# Variants of a minibinder against a PepSY-like protein

The target was a putative beta-lactamase-inhibitor-like PepSY-like domain-containing protein from Cytophagales.

Target sequence: MKTILLLSLLSIGTLTTVSTPSSAMTVTRPADSTPAAVKATIARLYPTVKHVKYEKENGDYEAGFTHNGKSMSVLLDASGTVKETETEIPVSALPAAVREYVAKQMPGKKIKEAAEIVDAQGMKKFEAEVGGKDLLFDTTGKPLK

Starting binder: QQPAVDMTPDEDADNAERKRLLALIHNGKAPVSPRYLELYDAYQARRALRRAVRRQYEREQAQ

In silico complex, binder last:
């Protein structure tokens, strides 16, 4: 059994610690700070989605969910404007040039996960997870960065 | 180079099980279960971390 224990800093100066598995202590999570505009955009774009995980990242917000059998992630600013949409795809759906690049430049490594990313301007790119890193490629399979 | 955030063998196995359960759920062969939600939450936490690491690396390379 895997147990993930998260400890959060308190924003008002009260620190709550986890000490024992009994009911002696309670870990208190910070209040959900996800802006209503962010939640409203997700509800408007994906009205059938019921389980959404929100994460804060560098002043932006990331919504993770499953839609039509695929894992998705949407990055939004605090006003609810979509900056990026990521959709998990099979590794076999990557352009052949991406698989060729990995085989040549990272011998002995395999692509574990793949995704399609659409930015705010509608430009598509591909992502491949290799060796614990997320590598990006344009639609022709040319590496980005 | 971008810092690596690799998965352990246990995390790899959990992710394979997440995908298996998702396929069953999508095809109407299983309900959304507490086990699936646990695996999904762990998956999302791992993916969110790796995306944050990649985006930070991109910002540093652009400077």
């Amino acid at each position: 059994m895997k147990t993930i224990l998260l400890l959060s800093l308190l924003s008002i100066g009260t620190l709550t610690t986890v000490s024992t598995p009994s009911s002696a202590m309670t870990v208190t999570r910070p209040a959900d700070s996800t802006p209503a505009a962010v939640k409203a955009t997700i509800a408007r774009l994906y009205p059938t989605v019921k389980h959404v995980k929100y994460e804060k990242e560098n002043g932006d917000y990331e919504a993770g969910f499953t839609h039509n059998g695929k894992s998705m992630s949407v990055l939004l600013d605090a006003s609810g404007t979509v900056k990026e949409t990521e959709t998990e795809i099979p590794v076999s759906a990557l352009p052949a040039a991406v698989r060729e690049y990995v085989a040549k430049q990272m011998p002995g490594k395999k692509i574990k996960e793949a995704a399609e990313i659409v930015d705010a301007q509608g430009m598509k790119k591909f992502e491949a997870e290799v060796g614990g890193k997320d590598l990006l490629f344009d639609t022709t399979g040319k590496p980005l960065k | 180079q971008q810092p690596a955030v690799d998965m352990t063998p246990d995390e790899d196995a959990d992710n394979a099980e997440r995908k298996r359960l998702l396929a069953l759920i999508h095809n109407g062969k299983a309900p959304v279960s507490p086990r699936y939600l646990e695996l999904y939450d762990a998956y999302q936490a791992r993916r969110a971390l790796r995306r944050a690491v990649r985006r930070q690396y991109e910002r540093e390379q652009a400077q």

Every structure and binding outcome described here was computed, and none was measured at the bench.

## 1. Arginine 50 to proline

Mutating binder arginine 50 to proline sent computed binding sharply down. The arginine, in the second helix, had rested against target Gly132 and Asp134, whereas the variant could not be placed reliably on the target. Proline lacks the backbone NH that a helix needs, so it may have disturbed the helix as well as removing those contacts. The starting design remained the current lead.

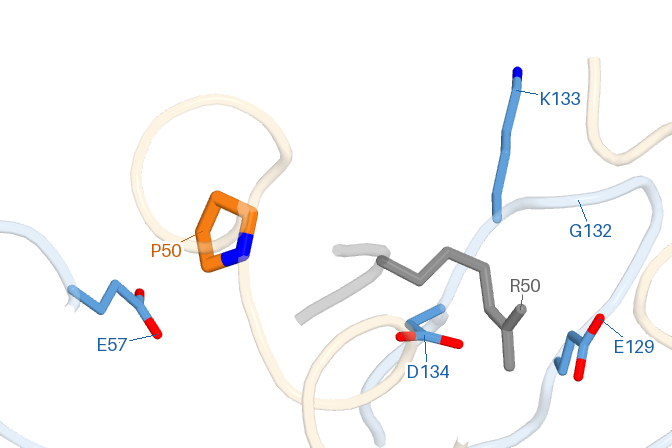
Arginine 50 (gray) to proline (orange), overlaid on the earlier pose, with target residues including Gly132 and Asp134 in blue. Each close-up shows one of several predicted models, with close polar atoms joined by dashes; the text goes by what most predictions agree on, which may be fewer bonds.

## 2. Asparagine 15 to aspartate

Asparagine 15 to aspartate, in the first helix, left predicted binding about the same. A hydrogen bond to target Glu113 became a close approach of like charges, and binder Asp6, Arg18 and Lys19 lost salt bridges. New hydrogen bonds from binder Tyr43 to target Ser71 and Glu113 may have compensated. The mutation was not kept.

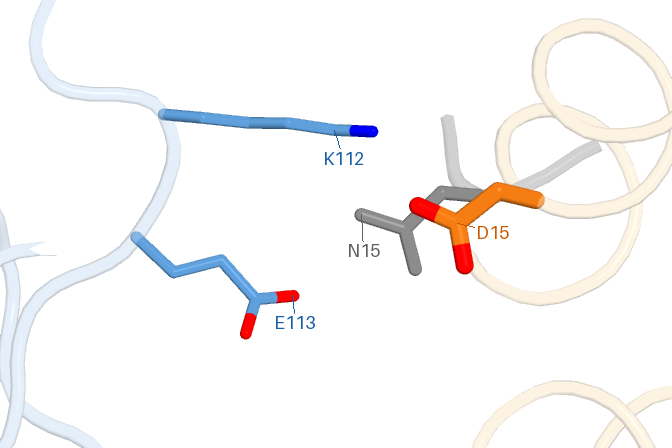
Asparagine 15 to aspartate, beside target Lys112 and Glu113.

## 3. Glutamine 1 to glutamate, methionine 7 to histidine

The predicted effect of glutamine 1 to glutamate with methionine 7 to histidine was neutral. Both lay in the binder's N-terminal loop, where either residue at position 1 only grazed target Lys133. The histidine preserved methionine's contact with target Lys112 and added a hydrogen bond to Glu129, without evident benefit. Neither mutation was retained.

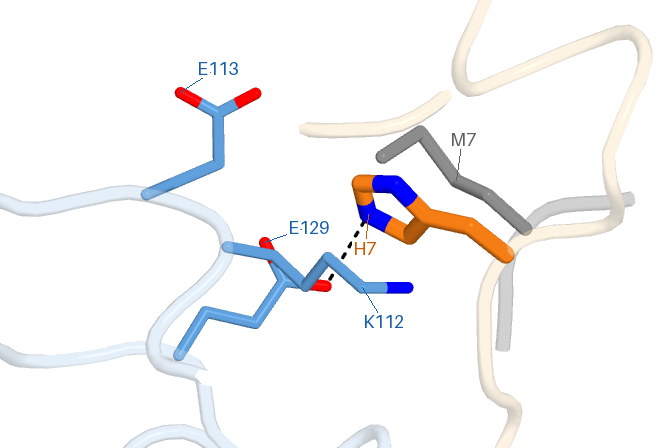
Methionine 7 to histidine, with target Lys112, Glu113 and Glu129.

## 4. Glutamate 11 to proline, arginine 51 to valine

With glutamate 11 to proline and arginine 51 to valine, the variant was expected to be a much weaker binder and was dropped. In the second helix, Arg51 had formed salt bridges with target Glu62 and Glu86, which a short, uncharged valine could not replace. Position 11 had no lasting target contact before or after, but proline could have unsettled the first helix, so either mutation may have been responsible.

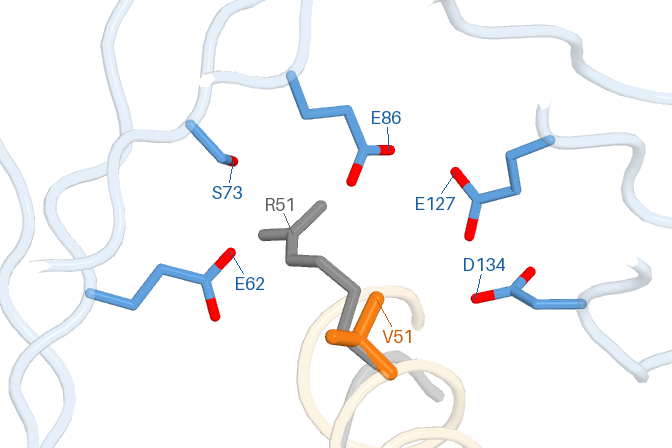
Arginine 51 to valine, with target Glu62, Glu86, Glu127 and Asp134.

## 5. Aspartate 12 to tyrosine, tyrosine 43 to threonine

Aspartate 12 to tyrosine plus tyrosine 43 to threonine had a strongly negative predicted effect. In the first helix, the salt bridge from position 12 to target Lys112 was reduced to a hydrogen bond. In the second, threonine lost the ring's contact with target Ser71. Binder Asn15, Arg18 and Lys19 also lost polar contacts, suggesting that the pair loosened the seating of the first helix. Both were discarded.

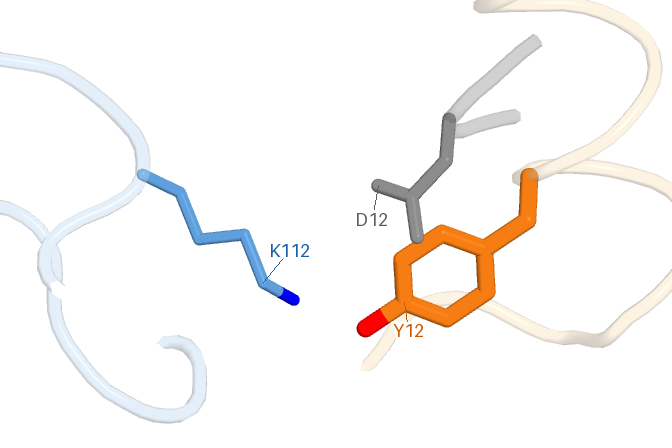
Aspartate 12 to tyrosine, next to target Lys112.

## 6. Arginine 50 to aspartate, arginine 54 to lysine

Computed binding fell steeply on combining arginine 50 to aspartate with arginine 54 to lysine, and the current lead stood. No dependable arrangement of the complex emerged. Both arginines had lain against target Asp134, and Arg54 had also paired with target Glu127. Lysine conserved the charge, so repulsion between the new aspartate and this acidic patch seemed the likelier cause, though it was not tested alone.

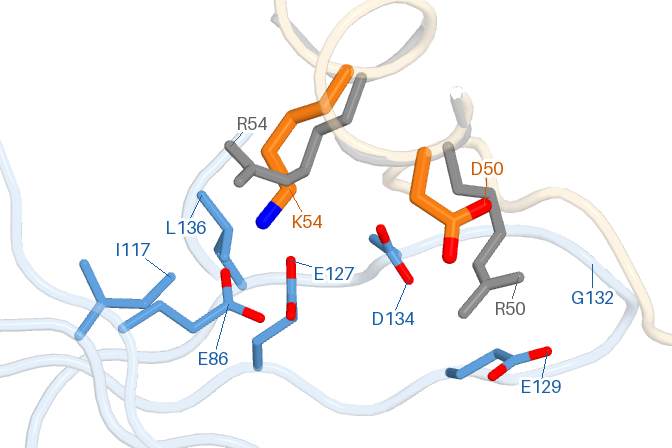
Arginine 50 to aspartate and arginine 54 to lysine, overlaid on the earlier pose near target Glu127, Glu129 and Asp134.

## 7. Glutamate 58 to tyrosine

Glutamate 58 to tyrosine made computed binding go up. Near the end of the second helix, the glutamate had only brushed target Leu136. The tyrosine lay against target Leu136, Leu144 and Lys145 and hydrogen-bonded to the Leu136 backbone. An aromatic ring with a polar tip probably suited this leucine patch better than a carboxylate did. Binder Arg54 also gained a salt bridge to target Glu86, and the variant became the current lead.

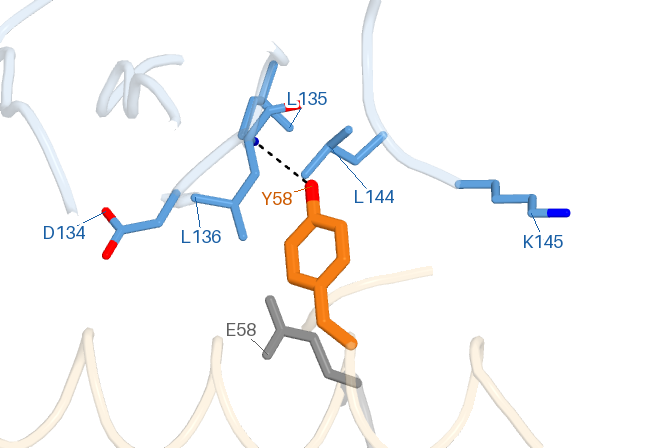
Glutamate 58 to tyrosine, with target Leu136, Leu144 and Lys145.

## 8. Glutamine 2 to asparagine

Shortening glutamine 2 to asparagine made no appreciable difference to predicted binding. The loop residue stayed against target Lys133, trading a hydrogen bond to the target's Asp134 backbone for one from its own backbone to Lys133. The loop apparently accommodated either amide, and the glutamine was retained.

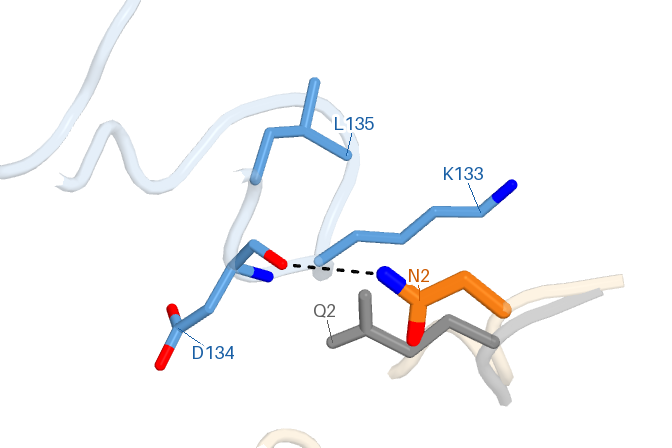
Glutamine 2 to asparagine, alongside target Lys133, Asp134 and Leu135.

## 9. Histidine 26 to aspartate, arginine 50 to valine

The predicted effect of histidine 26 to aspartate with arginine 50 to valine was negative. The histidine, on the first helix, had leaned on the target loop at Asn68 and Gly69, while aspartate scarcely reached Gly69. Valine still touched target Lys133 and Asp134 but lacked the arginine's charge and its hydrogen bond to the target's Gly132 backbone. Either loss could have mattered, and the pair was set aside.

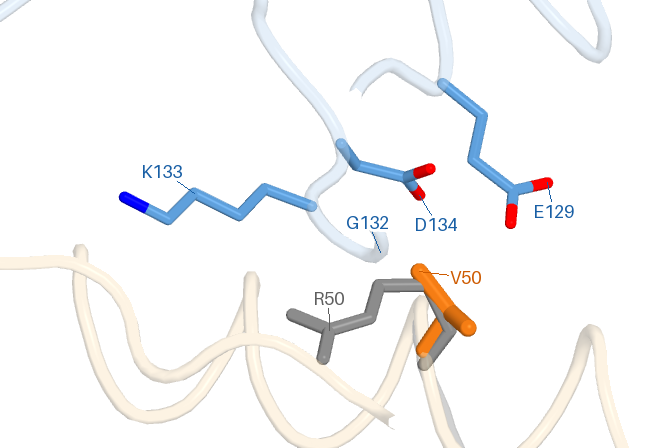
Arginine 50 to valine, with target Glu129, Gly132, Lys133 and Asp134.

## 10. Aspartate 6 to glutamate, arginine 54 to leucine

Aspartate 6 to glutamate together with arginine 54 to leucine left computed binding roughly level. The arginine had formed salt bridges with target Glu84, Glu86, Glu127 and Asp134, yet leucine made no persistent contact. In the loop, binder Glu6 gained a salt bridge to target Lys109. Either that gain offset the loss or Arg54 contributed less than its contacts suggested. The current lead was unchanged.

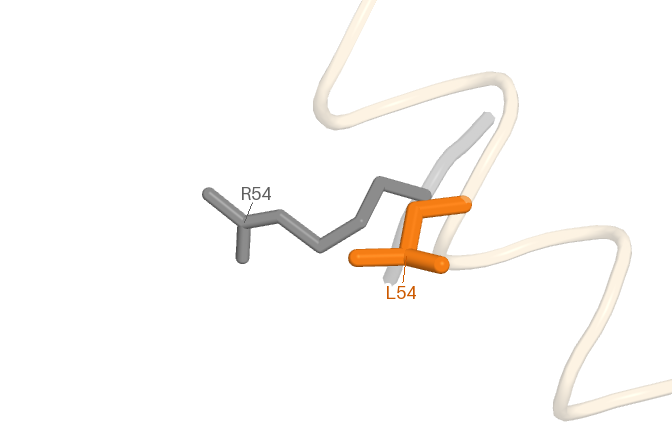
Arginine 54 to leucine, with the earlier binder superposed on the new pose and no target residue near enough to draw.

## 11. Arginine 18 to phenylalanine, tyrosine 40 to histidine

Arginine 18 to phenylalanine and tyrosine 40 to histidine gave a variant expected to be a stronger binder. On the first helix, position 18 exchanged salt bridges with target Glu88 and Glu113 for packing against Thr66. On the second, position 40 gave up hydrogen bonds to the backbone of target Gly64 and Phe65 and settled against His51.

Meanwhile binder Lys19 picked up target Glu88, binder Leu22 reached target Lys70, and binder Asp41 met target His51. The gain plausibly came from better packing along this side of the site, with the lysine taking over some charge pairing, but neither mutation could be credited alone. Both joined Tyr58 in the current lead.

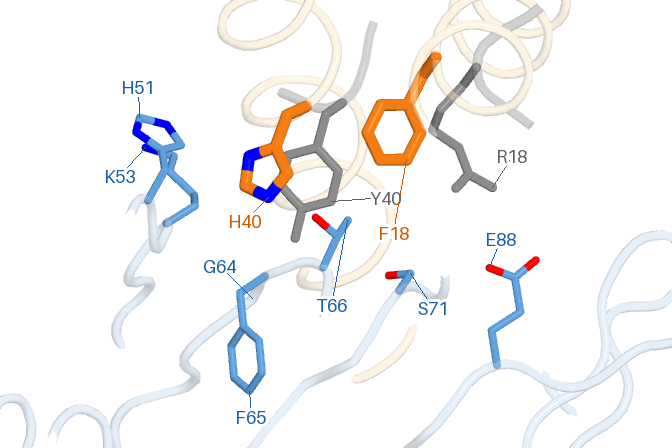
Arginine 18 to phenylalanine and tyrosine 40 to histidine, with target His51, Phe65, Thr66 and Glu88.

## 12. Arginine 51 to tyrosine

Predicted binding held steady when arginine 51 was changed to tyrosine. The salt bridges to target Glu62 and Glu86 disappeared, but the ring lay against target Ser73, Glu86 and Asp134, with hydrogen bonds to Glu86 and Glu127. A large hydrogen-bond donor seemed able to stand in for the charge. The arginine stayed.

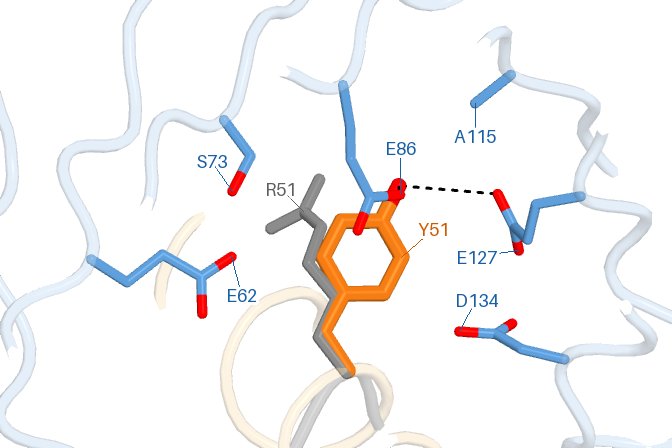
Arginine 51 to tyrosine, among target Glu62, Ser73, Glu86 and Glu127.

## 13. Arginine 51 to lysine

Arginine 51 to lysine had essentially no predicted effect. Lysine kept the salt bridge to target Glu86 and still touched Glu62 and Ser73, although it no longer bonded to them. Like tyrosine, and unlike valine, it offered Glu86 a polar partner, which may be what this position needed. It was not carried forward.

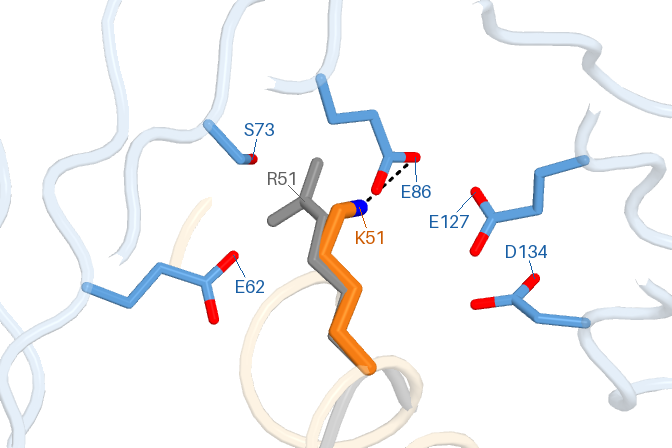
Arginine 51 to lysine, with target Glu62, Ser73 and Glu86.

## 14. Arginine 50 to lysine, arginine 54 to tyrosine

With arginine 50 to lysine and arginine 54 to tyrosine, computed binding went down. Lysine held the salt bridge to target Glu129 but lost the one to Asp134. Tyrosine kept only the contact with target Leu136, giving up Glu84, Glu86 and Glu127. Since leucine had been tolerated at position 54, suspicion fell somewhat more on position 50, although the backgrounds differed. Neither mutation was kept.

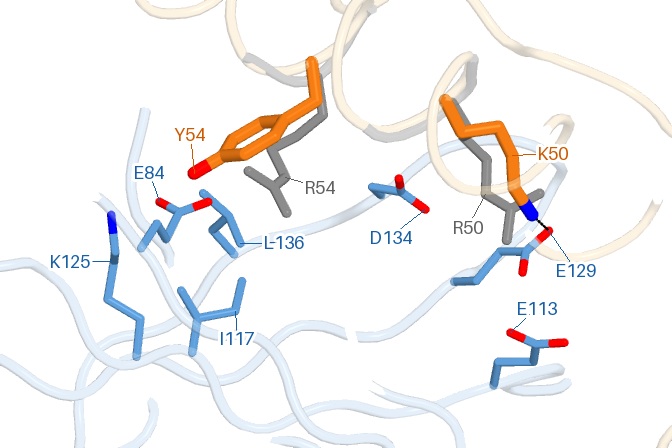
Arginine 50 to lysine and arginine 54 to tyrosine, with target Glu84, Glu129, Asp134 and Leu136.

## 15. Arginine 59 to glutamine

The arginine 59 to glutamine variant was expected to bind about as well as the current lead, which it did not replace. Late in the second helix, the arginine had merely skimmed target Asn58, and glutamine found no stable partner. There was probably little to lose here.

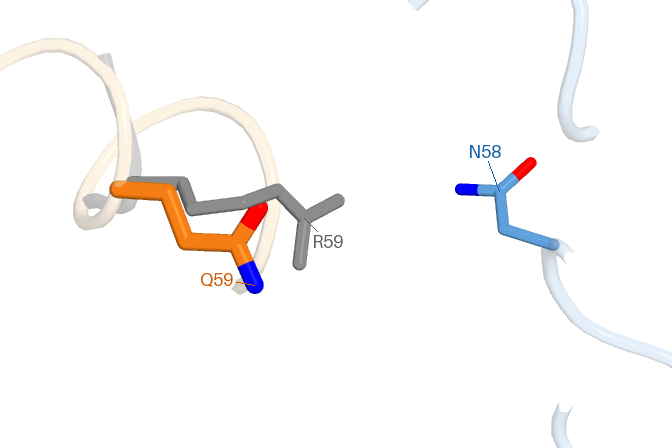
Arginine 59 to glutamine, near target Asn58.

## 16. Phenylalanine 18 to histidine, arginine 54 to asparagine

Phenylalanine 18 to histidine with arginine 54 to asparagine produced a negative predicted effect, and the pair was dropped. Histidine did not maintain the phenylalanine's contact with target Thr66. Asparagine hydrogen-bonded to the backbone of target Asp134 but lost the arginine's salt bridges, and binder Arg47 also parted from target Glu127 and Asp134. The result fitted a useful role for Phe18 without isolating it.

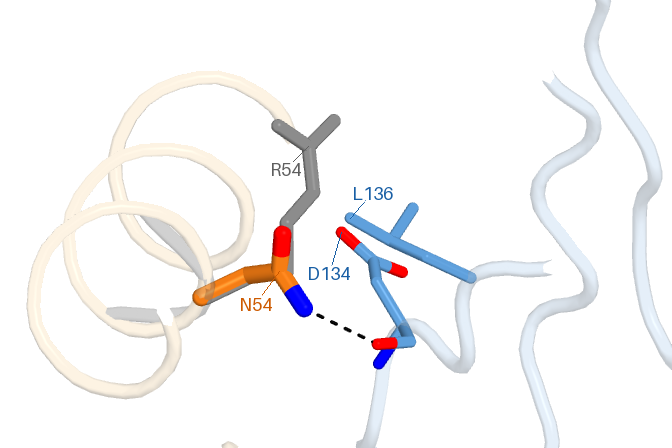
Arginine 54 to asparagine, with the earlier binder superposed on the new pose beside target Asp134 and Leu136.

## 17. Aspartate 41 to glutamate, glutamine 44 to leucine

Changing aspartate 41 to glutamate and glutamine 44 to leucine, both in the second helix, was expected to make a weaker binder. Position 41 lost its hydrogen bond to target His51 and gained a salt bridge to Lys53, but came close to the target's like-charged Glu55. Leucine still touched target Gly64 but could not reproduce the glutamine's hydrogen bonds to Ser71 and the Phe65 backbone. Repulsion, lost hydrogen bonds or both may have been responsible, and the current lead stood.

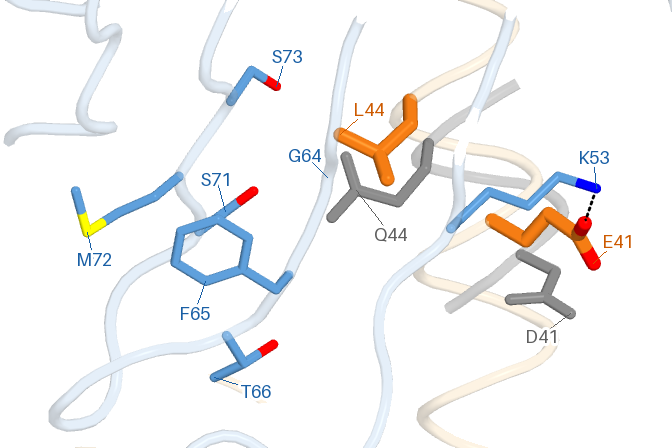
Aspartate 41 to glutamate and glutamine 44 to leucine, with target Lys53, Gly64, Phe65 and Ser71.

## 18. Valine 5 to leucine

Valine 5 to leucine left computed binding much as it was. Both residues made the same main-chain hydrogen bond from the binder's loop to the backbone of target Gly132, an interaction that should depend little on the side chain. The valine was retained.

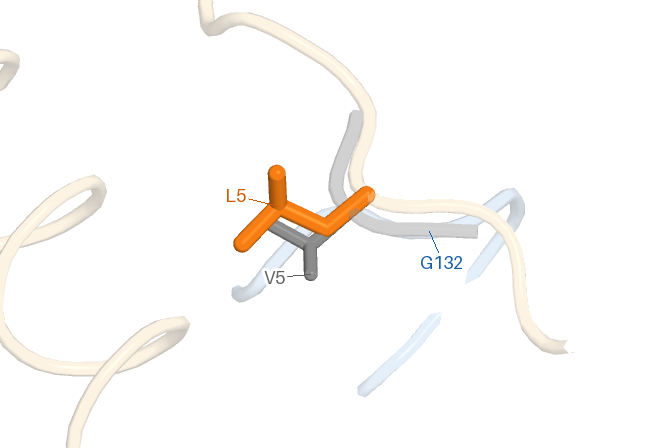
Valine 5 to leucine, beside target Gly132.

## 19. Histidine 26 to asparagine, arginine 47 to histidine

For histidine 26 to asparagine with arginine 47 to histidine, the predicted effect was neutral. Asparagine stayed against target Gly69 and added a hydrogen bond to its backbone. In the second helix, salt bridges from position 47 to target Glu86, Glu113, Glu127 and Asp134 gave way to a hydrogen bond with Glu113. The contacts did not readily explain why that loss cost so little. Neither mutation was adopted.

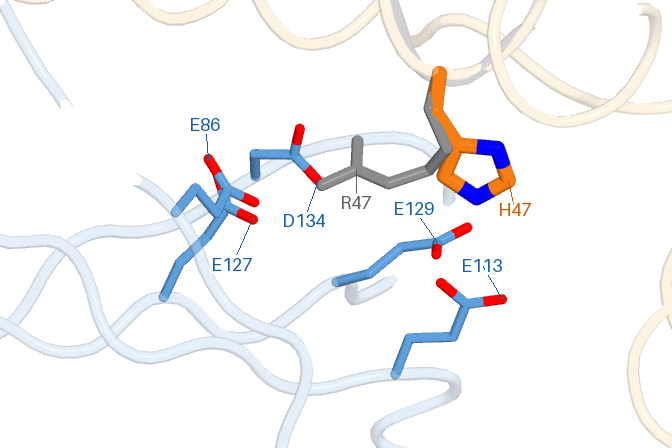
Arginine 47 to histidine, with target Glu86, Glu113, Glu127 and Asp134.

## The final design and what the predictions favored

The best design was variant 11, which carried arginine 18 to phenylalanine, tyrosine 40 to histidine and glutamate 58 to tyrosine. It was expected to be a much stronger binder than the start, and its interface was modelled with confidence.

Final binder: QQPAVDMTPDEDADNAEFKRLLALIHNGKAPVSPRYLELHDAYQARRALRRAVRRQYYREQAQ

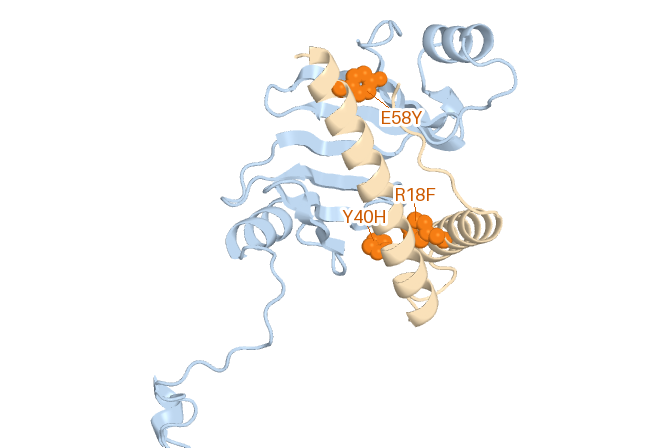
The whole final complex, with the target pale blue, the binder pale orange and the side chains that differ from the start as orange spheres.

The predictions favored a positively charged helical face, formed by binder arginines 47, 50, 51, 54 and 55, over the target's acidic strands. Arginine looked most worth keeping at position 50, since every variant that replaced it lost computed binding, although only proline was tried alone. Position 51 accepted lysine or tyrosine, both long enough to bond with target Glu86. Arg47 and Arg54 were each replaced without net cost in a paired variant, though the other pairs involving position 54 fared worse. Arg55 was never varied.

The predicted gains came from aromatic side chains around that charged center. The clearest was tyrosine at binder position 58, against target Leu136 and Leu144. Binder Phe18 and His40 helped as a pair, facing target Thr66 and His51 respectively. Paired mutations gave more tentative support for keeping binder Asp12 opposite target Lys112, and for hydrogen-bonding side chains at binder Asp41, Tyr43 and Gln44. The substitutions tried in the N-terminal loop and at position 59 made little difference.

The predictions argued against proline within the helices and, less certainly, against an acidic residue at position 50, a short hydrophobic one at 50 or 51, and a nonpolar replacement for the binder's Gln44.